User: My target is a phosphoesterase from a Planctomycetota bacterium. The site combines helices and loops, with charged side chains surrounding nonpolar patches. The binder is a nanobody.

Target sequence: MPATMFAFISDIHSNTEALSTVLADIDARGADKIYCLGDVIGYGPEPRVTLKTIMERCEFSLLGNHEHGAMFYATDFNPKARAAIEWTKAQLNDASFPRDENFRLWNYISEMPETQTVGDIMLVHGSPKDPVRDYTLPGDVADPERMAERYKKMGACRICFVGHSHVPGVYEDGNGFQSPEQVNGQFQVGDKKTIVNIGSVGQPRDGDPRLSYVTYDAEASTVNFHRLDYDYRATMSKIRATELPDYLADRLAVGR

Starting nanobody: QVQLVESGGGLVQPGGSLRLSCAASGIDFEDSVMGWYRQAPGKQRELVARSIPDEFTEYADSVKGRFTISRDNDKSTVYLQMNSLKPEDTAVYYCNIDRGYFSRGGEPLSWGQGTQVTVSS

Co-folded model of the target and the binder:
């Protein structure tokens, strides 16, 4: 029989402590497959380590806006975010590492798909409308036409998993947005098209510093949200030891 | 408690300009997702512009190049500069905070009271 439990992780943002913690939890649950929805790099202090780990542990990673910014022009980013992207690029191009290792990291990034389908499941970083850049935020339910366009772009897929906003929850056509708390950590996918934001492993932004990820029981069509403590103080210390802005460390302690 | 107060609406001729303001209190303004939405009579509410603090600004296609969202962190105020106004821009304009950044299970949005913009010759 094919795999029945999937783990979805996203927005790792070069955070080794969070990535190690989430992978240990996934292993303990016995997930059949692990998929990354993008933003493996950016903001955090260890882009090389996290990228290599994703290459080894995940079926694939999608292209996030930070990978896109690193490969191309970071024109959409504010000056602080652009500085963080340039620092990350310097780490991936560090000449003290073997040239062929740096090539392998960049080749992996260059081959990241923008969208992927697994059965009736759509995977994108941003949204079905714009897979890399479009944010799906809770406030979007106040613009029904914007939400309707996203559901339409899902095509035949019943459910879509996204990241990018770092704010987990469920968008169900006709039923607006529900946070993981409002669904008691578990959501049964019904007949309506559904978009699930899995939150961020490496940089939560919903006021909770614990990493966020999702498992999906494909046979039961059940989404489970998970929140885990991790050693974010170690991550903060690593960020402060770099040229990255201290703000990027400070936010980890408060989940913002 | 989060409070949002919009101002700057009014009556203007086609081609004119207005600047909307939204003063926020009771929240960490610098880290907030702030947005402007509008609702015209008989239409659904739509996003006009959104500021995401360390990422992008987003604009509805209908206002790109004419409207600019900006922030003043010292005054905890978000602005919407509206240039080259058209009759179809007539609506009540609302600012909001997407509260998902600050609440694990609370309401995702805080709204202002709205300010009327009327574009007519």
């Amino acid at each position: 029989m094919p795999a029945t439990m999937f783990a979805f992780i996203s927005d790792i943002h070069s955070n080794t402590e969070a990535l190690s913690t989430v992978l240990a939890d996934i292993d303990a649950r016995g997930a059949d497959k692990i998929y990354c929805l993008g933003d493996v790099i950016g903001y955090g202090p260890e882009p090389r380590v996290t990228l290599k780990t994703i290459m080894e542990r995940c079926e694939f990673s999608l292209l996030g806006n930070h990978e896109h910014g690193a490969m191309f022009y970071a024109t959409d980013f504010n000056p602080k975010a652009r500085a963080a992207i340039e620092w990350t690029k310097a780490q991936l191009n560090d000449a003290s590492f073997p040239r062929d290792e740096n090539f392998r990291l960049w080749n992996y990034i260059s081959e990241m798909p923008e969208t992927q389908t697994v059965g009736d499941i759509m995977l994108v970083h941003g949204s079905p409308k714009d897979p890399v850049r479009d944010y799906t935020l809770p406030g979007d339910v106040a613009d029904p036409e914007r939400m309707a366009e996203r559901y339409k772009k899902m095509g035949a897929c019943r459910i879509c998993f996204v990241g990018h906003s770092h704010v987990p929850g469920v968008y169900e056509d006709g039923n607006g947005f529900q946070s993981p708390e409002q669904v008691n950590g578990q959501f049964q996918v019904g007949d309506k098209k559904t978009i699930v934001n899995i939150g961020s492993v490496g940089q939560p932004r919903d006021g909770d510093p614990r990493l966020s990820y999702v498992t999906y029981d494909a046979e039961a069509s059940t989404v489970n949200f998970h929140r885990l403590d991790y050693d974010y103080r170690a991550t903060m210390s690593k960020i402060r030891a770099t040229e990255l802005p201290d703000y990027l460390a400070d936010r980890l302690a408060v989940g913002r | 408690q989060v409070q949002l107060v919009e101002s700057g609406g009014g009556l203007v001729q086609p081609g004119g300009s207005l600047r909307l303001s939204c003063a926020a209190s009771g929240i960490d303004f610098e880290d907030s997702v702030m947005g402007w939405y509008r609702q015209a009579p008989g239409k659904q509410r739509e996003l006009v512009a959104r500021s995401i603090p360390d990422e992008f600004t987003e604009y509805a296609d209908s206002v790109k190049g004419r409207f600019t969202i900006s922030r003043d962190n010292d005054k905890s105020t978000v602005y919407l500069q509206m240039n080259s106004l058209k009759p179809e821009d007539t609506a009540v304009y609302y600012c909001n905070i997407d509260r998902g950044y600050f609440s694990r299970g609370g309401e995702p949005l805080s709204w202002g009271q709205g300010t009327q913009v009327t574009v007519s010759s």

How do they meet?

Advisor: All structures and binding outcomes here are computed, not measured. Numbering runs sequentially along each chain, without an antibody scheme. The nanobody's CDR2 loop lies against target Tyr135 and forms several salt bridges, while CDR3 and the framework cover the stretch around target Gly139.

User: If the binder carries serine in place of Phe56 and glycine in place of Ser103, does binding get stronger?

Advisor: Yes, it is predicted to strengthen, so this mutant becomes the parent, the design that further replacements build on. Phe56 in CDR2 rests against target Asp76 and Tyr135, whereas serine only grazes Asp76. In CDR3, position 103 gives up a faint touch on target Asp206. These lost contacts don't explain the gain.

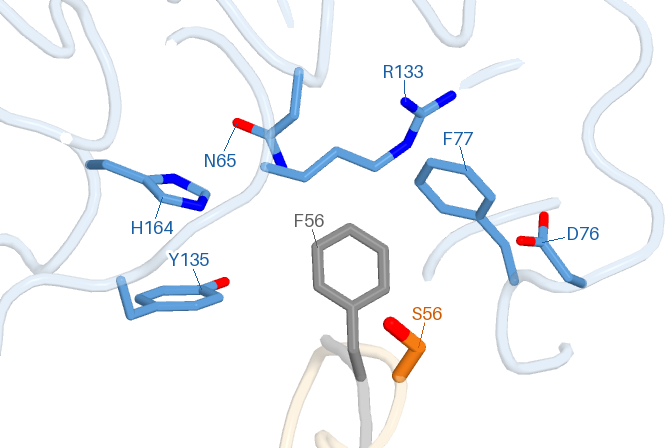
Serine in place of Phe56 near target Asp76 and Tyr135, with the old side chain gray, the new one orange and target residues blue. These views use one predicted model apiece and draw its polar contacts as dashes; a bond that most other predictions lack is treated as absent in the text.

User: Which direction does binding move with tyrosine in place of Asp98 and isoleucine in place of Glu107?

Advisor: Sharply downward in the prediction, so the parent stays. In its CDR3, Asp98 hydrogen-bonds to the backbone of target Gly139, while Glu107 has no stable partner. The mutant cannot be placed reliably. Tyrosine may be too bulky there, though neither replacement is tested alone.

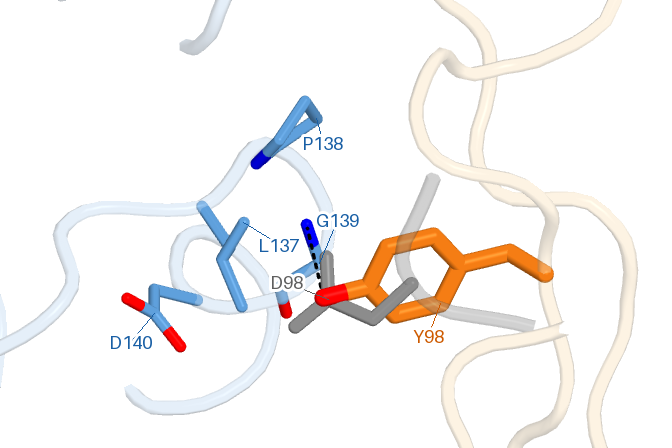
Tyrosine in place of Asp98, near target Pro138 and Gly139.

User: Does leucine in place of Arg50, with glutamate in place of Asp54, hurt binding?

Advisor: Yes, it hurts predicted binding, and both CDR2 replacements are dropped. Arg50 forms a salt bridge with target Asp140 and leans on Leu137; leucine merely brushes Leu137. Glu54 keeps the bridge to target Arg251 and reaches Tyr247, but loses the bridge to Arg205. The missing charge pairs are a plausible cause.

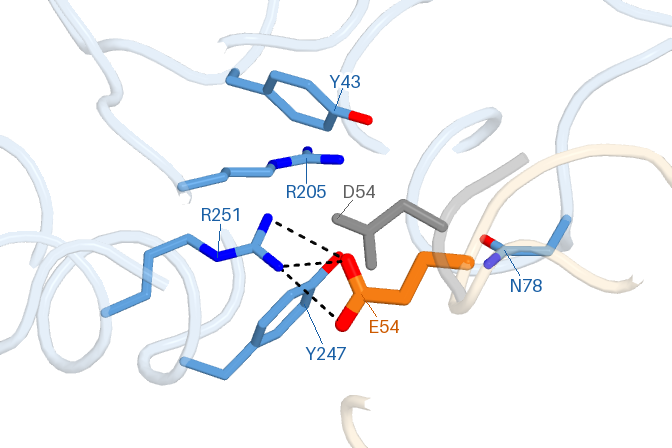
Glutamate in place of Asp54, near target Arg205, Tyr247 and Arg251.

User: Explain whether the mutant with glutamine in place of Asp54 and arginine in place of Ser56 gains or loses affinity.

Advisor: Neither; computed affinity is roughly conserved, and the parent stands. Gln54 trades salt bridges with target Arg205 and Arg251 for a hydrogen bond to Arg251. Arg56 goes beyond serine's light touch, pairing with target Asp76, bonding to the Arg133 backbone and lying against Tyr135. Gains and losses may cancel.

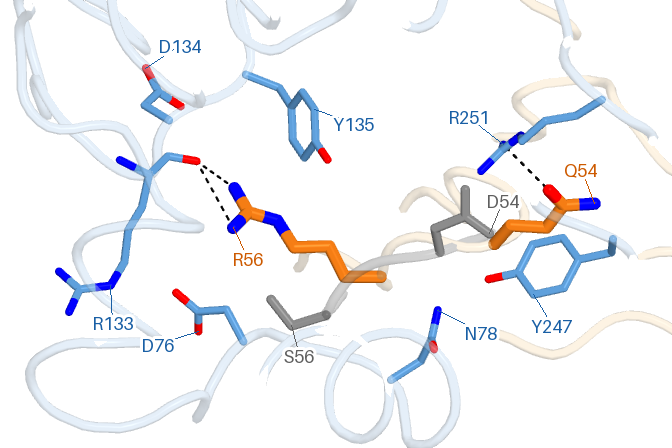
Glutamine in place of Asp54 and arginine in place of Ser56, near target Asp76, Tyr135 and Arg251.

User: With phenylalanine in place of Glu55 and tryptophan in place of Gly105, does binding get stronger?

Advisor: No, it is predicted to weaken instead, so neither is kept. Glu55 in CDR2 hydrogen-bonds to target Tyr43. Phenylalanine retains contact with target Tyr135 and adds Phe77, but cannot make that bond. In CDR3, Gly105 skims target Phe177, while tryptophan spreads over Ser179, Pro180, Glu181 and Arg227. Added packing may not repay the lost polar contact.

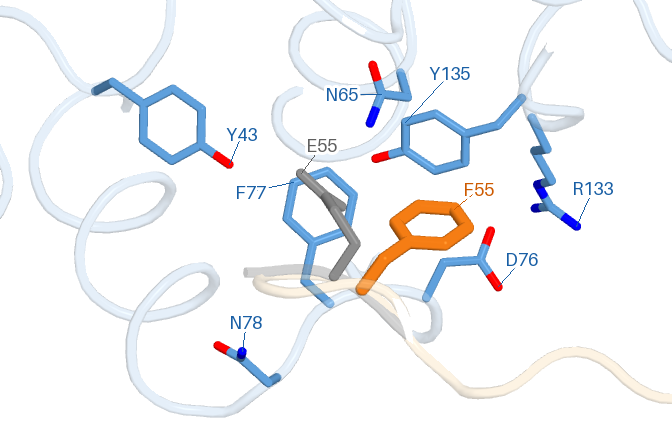
Phenylalanine in place of Glu55, near target Tyr43, Phe77 and Tyr135.

User: Which way does binding move with aspartate in place of Ile52 and lysine in place of Gly106?

Advisor: Downward, as modelled, and the parent remains. Ile52 in CDR2 sits against target Tyr135; aspartate instead pairs with target Lys80, with the nanobody docked differently. Position 106 in CDR3 swaps a glancing contact with target Phe177 for one with Arg133. A charge probably suits the tyrosine ring less than a nonpolar side chain does.

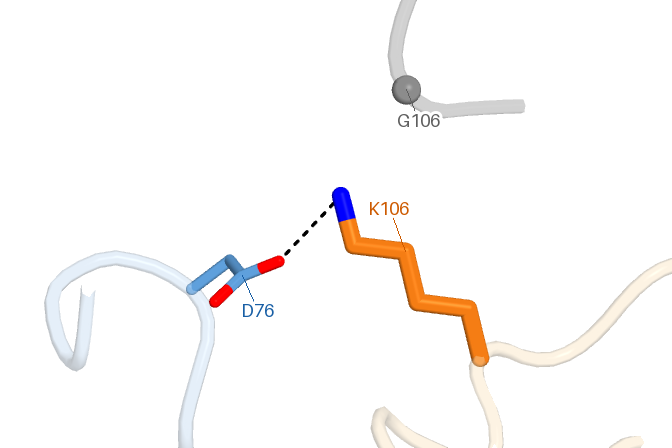
Lysine in place of Gly106, with target Asp76 and the old binder overlaid on the new pose.

User: Does asparagine in place of Asp28, with leucine in place of Phe102, hurt binding?

Advisor: No, predicted binding is essentially unchanged, and the parent is retained. In CDR1, position 28 loses its salt bridge to target Arg256, while binder Asp31 settles against that arginine, perhaps compensating. Neither side chain at CDR3 position 102 holds a consistent contact.

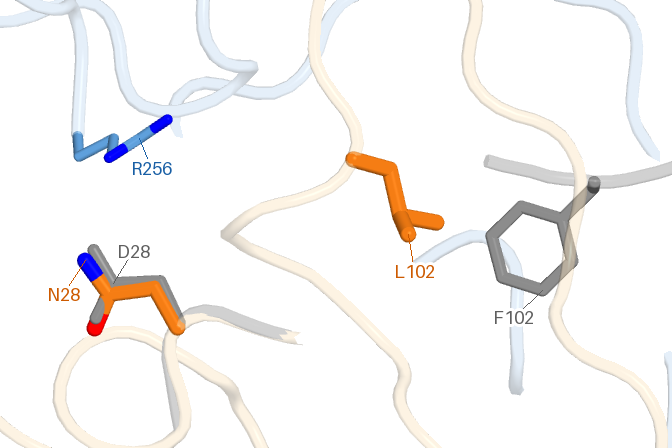
Leucine in place of Phe102 and asparagine in place of Asp28, with target Arg256 and the old binder overlaid on the new pose.

User: Is affinity gained or lost with arginine in place of Asp98 and valine in place of Gly106?

Advisor: Much predicted affinity is lost, so the mutant is discarded. The parent's Asp98 bonds to target Gly139 and its Gly106 grazes target Phe177, but the mutant has no dependable docking. Both tyrosine and arginine at 98 accompany large losses, suggesting that this spot favors a short hydrogen-bond acceptor.

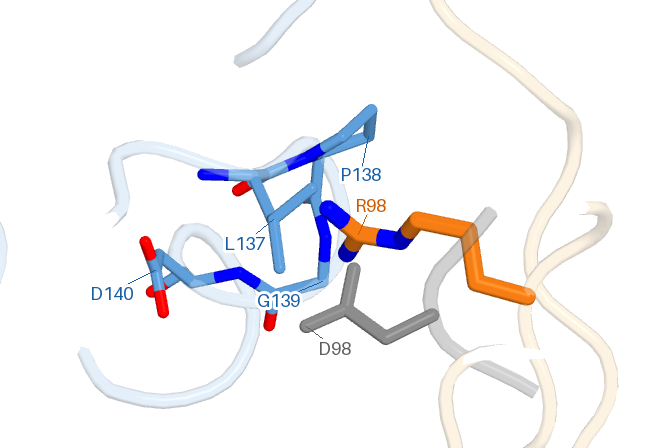
Arginine in place of Asp98, overlaid on the parent's pose near target Gly139 and Asp140.

User: If the binder has tyrosine in place of Arg99 and phenylalanine in place of Gly105, does binding strengthen?

Advisor: No, it is expected to stay about the same, and neither CDR3 replacement carries forward. Arg99 has no regular partner, whereas tyrosine meets target Pro138 and Val167. Position 105 goes from brushing target Phe177 to resting on Glu181. Binder Asp98 now bonds to target Gly139 through its backbone instead of its side chain, possibly offsetting the new packing.

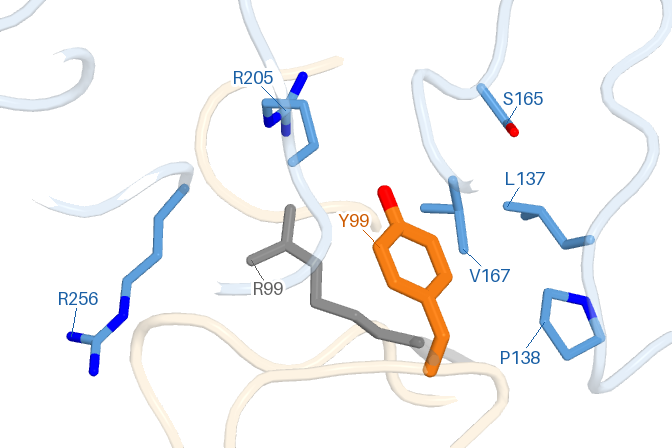
Tyrosine in place of Arg99, near target Pro138 and Val167.

User: Where does binding go with tyrosine in place of Asp31 and leucine in place of Pro108?

Advisor: Upward in the prediction, making this mutant the parent. Asp31 in CDR1 hardly reaches target Arg256, while tyrosine lies against both Arg251 and Arg256. In CDR3, the previously unengaged position 108 now meets target Pro138 and Phe177. Aromatic rings suit arginine's flat end, and leucine suits nonpolar rings, so either could contribute.

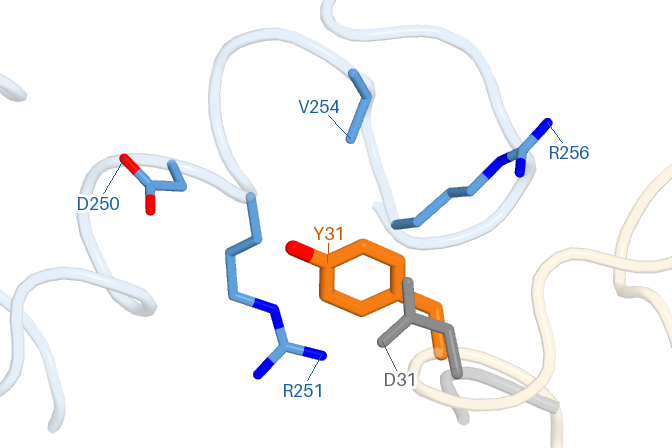
Tyrosine in place of Asp31, near target Arg251 and Arg256.

User: Does aspartate in place of Pro53, with threonine in place of Phe102, hurt binding?

Advisor: No, modelled binding is about level, so the parent stays. Pro53 in CDR2 skims target Asn78 and Arg205; aspartate forms salt bridges with Arg205 and Arg251. However, threonine loses the contacts with target Ser179 and Gln182 that Phe102 makes in this parent, and binder Asp54 and Glu58 lose hydrogen bonds. These changes may balance.

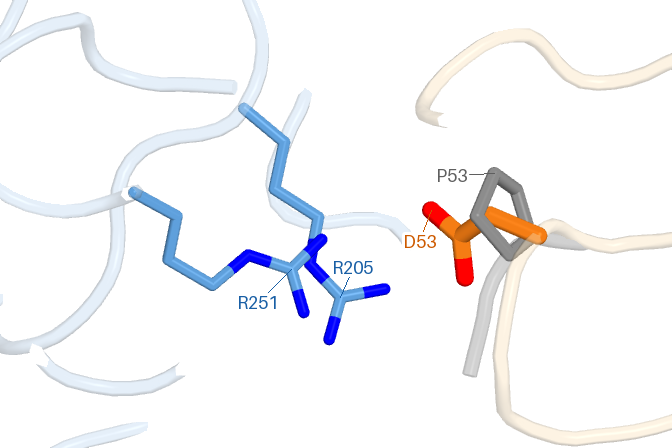
Aspartate in place of Pro53, near target Arg205 and Arg251.

User: Explain whether glycine in place of Phe102 and asparagine in place of Leu109 raise or lower affinity.

Advisor: They raise predicted affinity, and this mutant becomes the parent. Leu109 in CDR3 simply rests on target Gly139; asparagine keeps that contact and adds a hydrogen bond to its backbone. Position 102 leaves target Ser179 and Gln182 for light contacts around Asp206, while binder Tyr101 gains packing against target Leu137 and Val167. The new bond, a more flexible loop or both could be responsible.

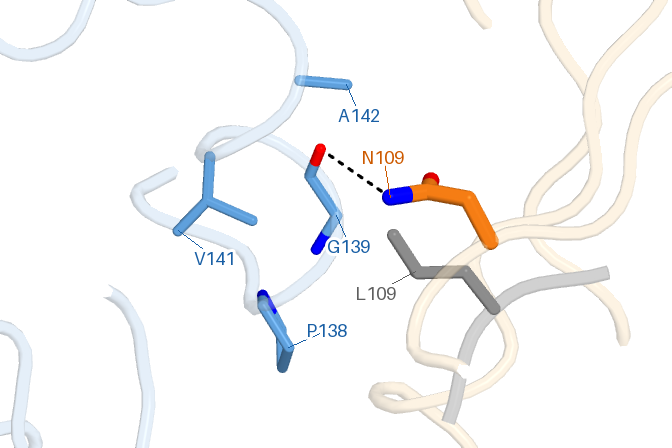
Asparagine in place of Leu109, near target Gly139 and Ala142.

User: With glycine in place of Arg50 and threonine in place of Glu58, does binding get stronger?

Advisor: No, it is predicted to weaken greatly, so both are dropped. In CDR2, Arg50 pairs with target Asp140, Glu58 pairs with target Arg146, and both bond to the backbone of target Tyr135. Glycine holds no lasting contact, threonine only grazes target Pro79 and Lys80, and the nanobody shifts. That polar network probably helps fix its orientation.

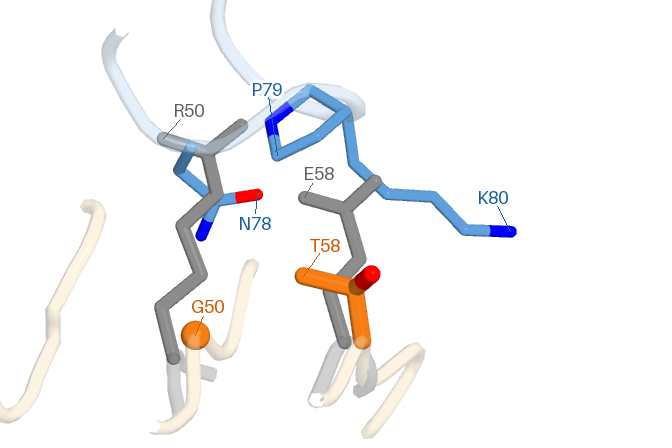
Threonine in place of Glu58 and glycine in place of Arg50, with target Pro79 and Lys80 and the old binder overlaid on the new pose.

User: Which direction does binding move with isoleucine in place of Val33 and valine in place of Leu108?

Advisor: Downward, by prediction, leaving the parent in place. Position 33 in CDR1 still meets target Leu137, and position 108 keeps target Phe177 while adding Pro138. Elsewhere, binder Leu47 and Ile52 lose packing and Asp54 loses its backbone bond to target Asn78, hinting that small shape changes disturb the wider fit.

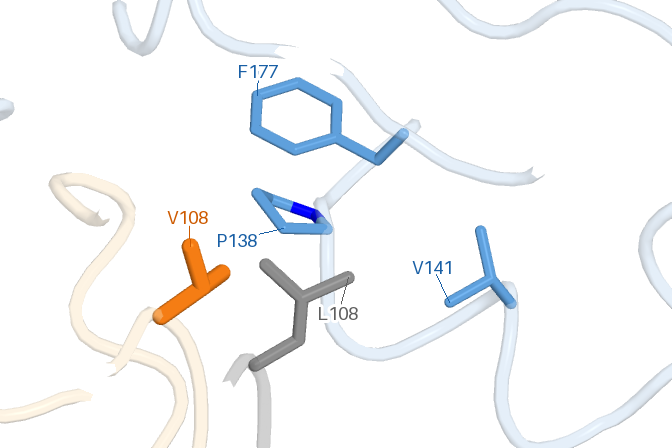
Valine in place of Leu108, near target Pro138 and Phe177.

User: Which design is best overall, and what does this target want?

Advisor: The best design has this sequence: QVQLVESGGGLVQPGGSLRLSCAASGIDFEYSVMGWYRQAPGKQRELVARSIPDESTEYADSVKGRFTISRDNDKSTVYLQMNSLKPEDTAVYYCNIDRGYGGRGGELNSWGQGTQVTVSS

It carries Tyr31, Ser56, Gly102, Gly103, Leu108 and Asn109. Its interface is confidently modelled, and its predicted binding is far better than the starting nanobody's.

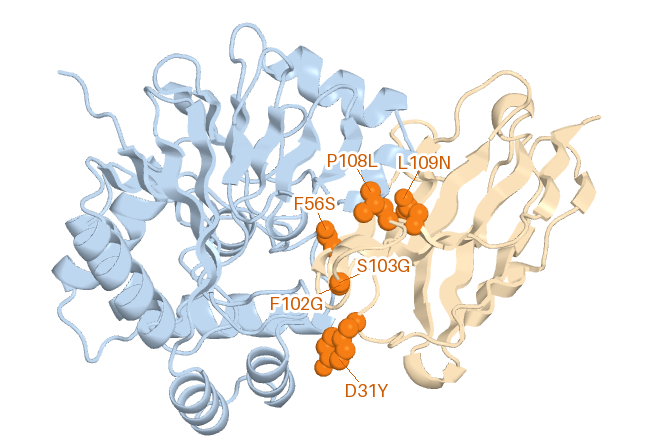
The final complex, with the target pale blue, the binder pale orange and side chains that differ from the start as orange spheres.

Because replacements come in pairs, individual preferences are inferred. The predictions favor a charged CDR2: Arg50 facing target Asp140, and acidic residues at 54, 55 and 58 facing target Arg251, Arg205 and Arg146. They favor short polar side chains at 98 and 109 for the backbone of target Gly139, beside framework Tyr37. Packing comes from binder Ile52 on target Tyr135, Tyr101 on Val167, Leu108 on Phe177 and Tyr31 on Arg256, while small residues suffice at 56, 102 and 103.

They argue against bulk at 98, a negative charge at 52, and stripping the charges from 50, 55 or 58. Extra contacts alone do not ensure better predicted binding, especially when existing hydrogen bonds are lost.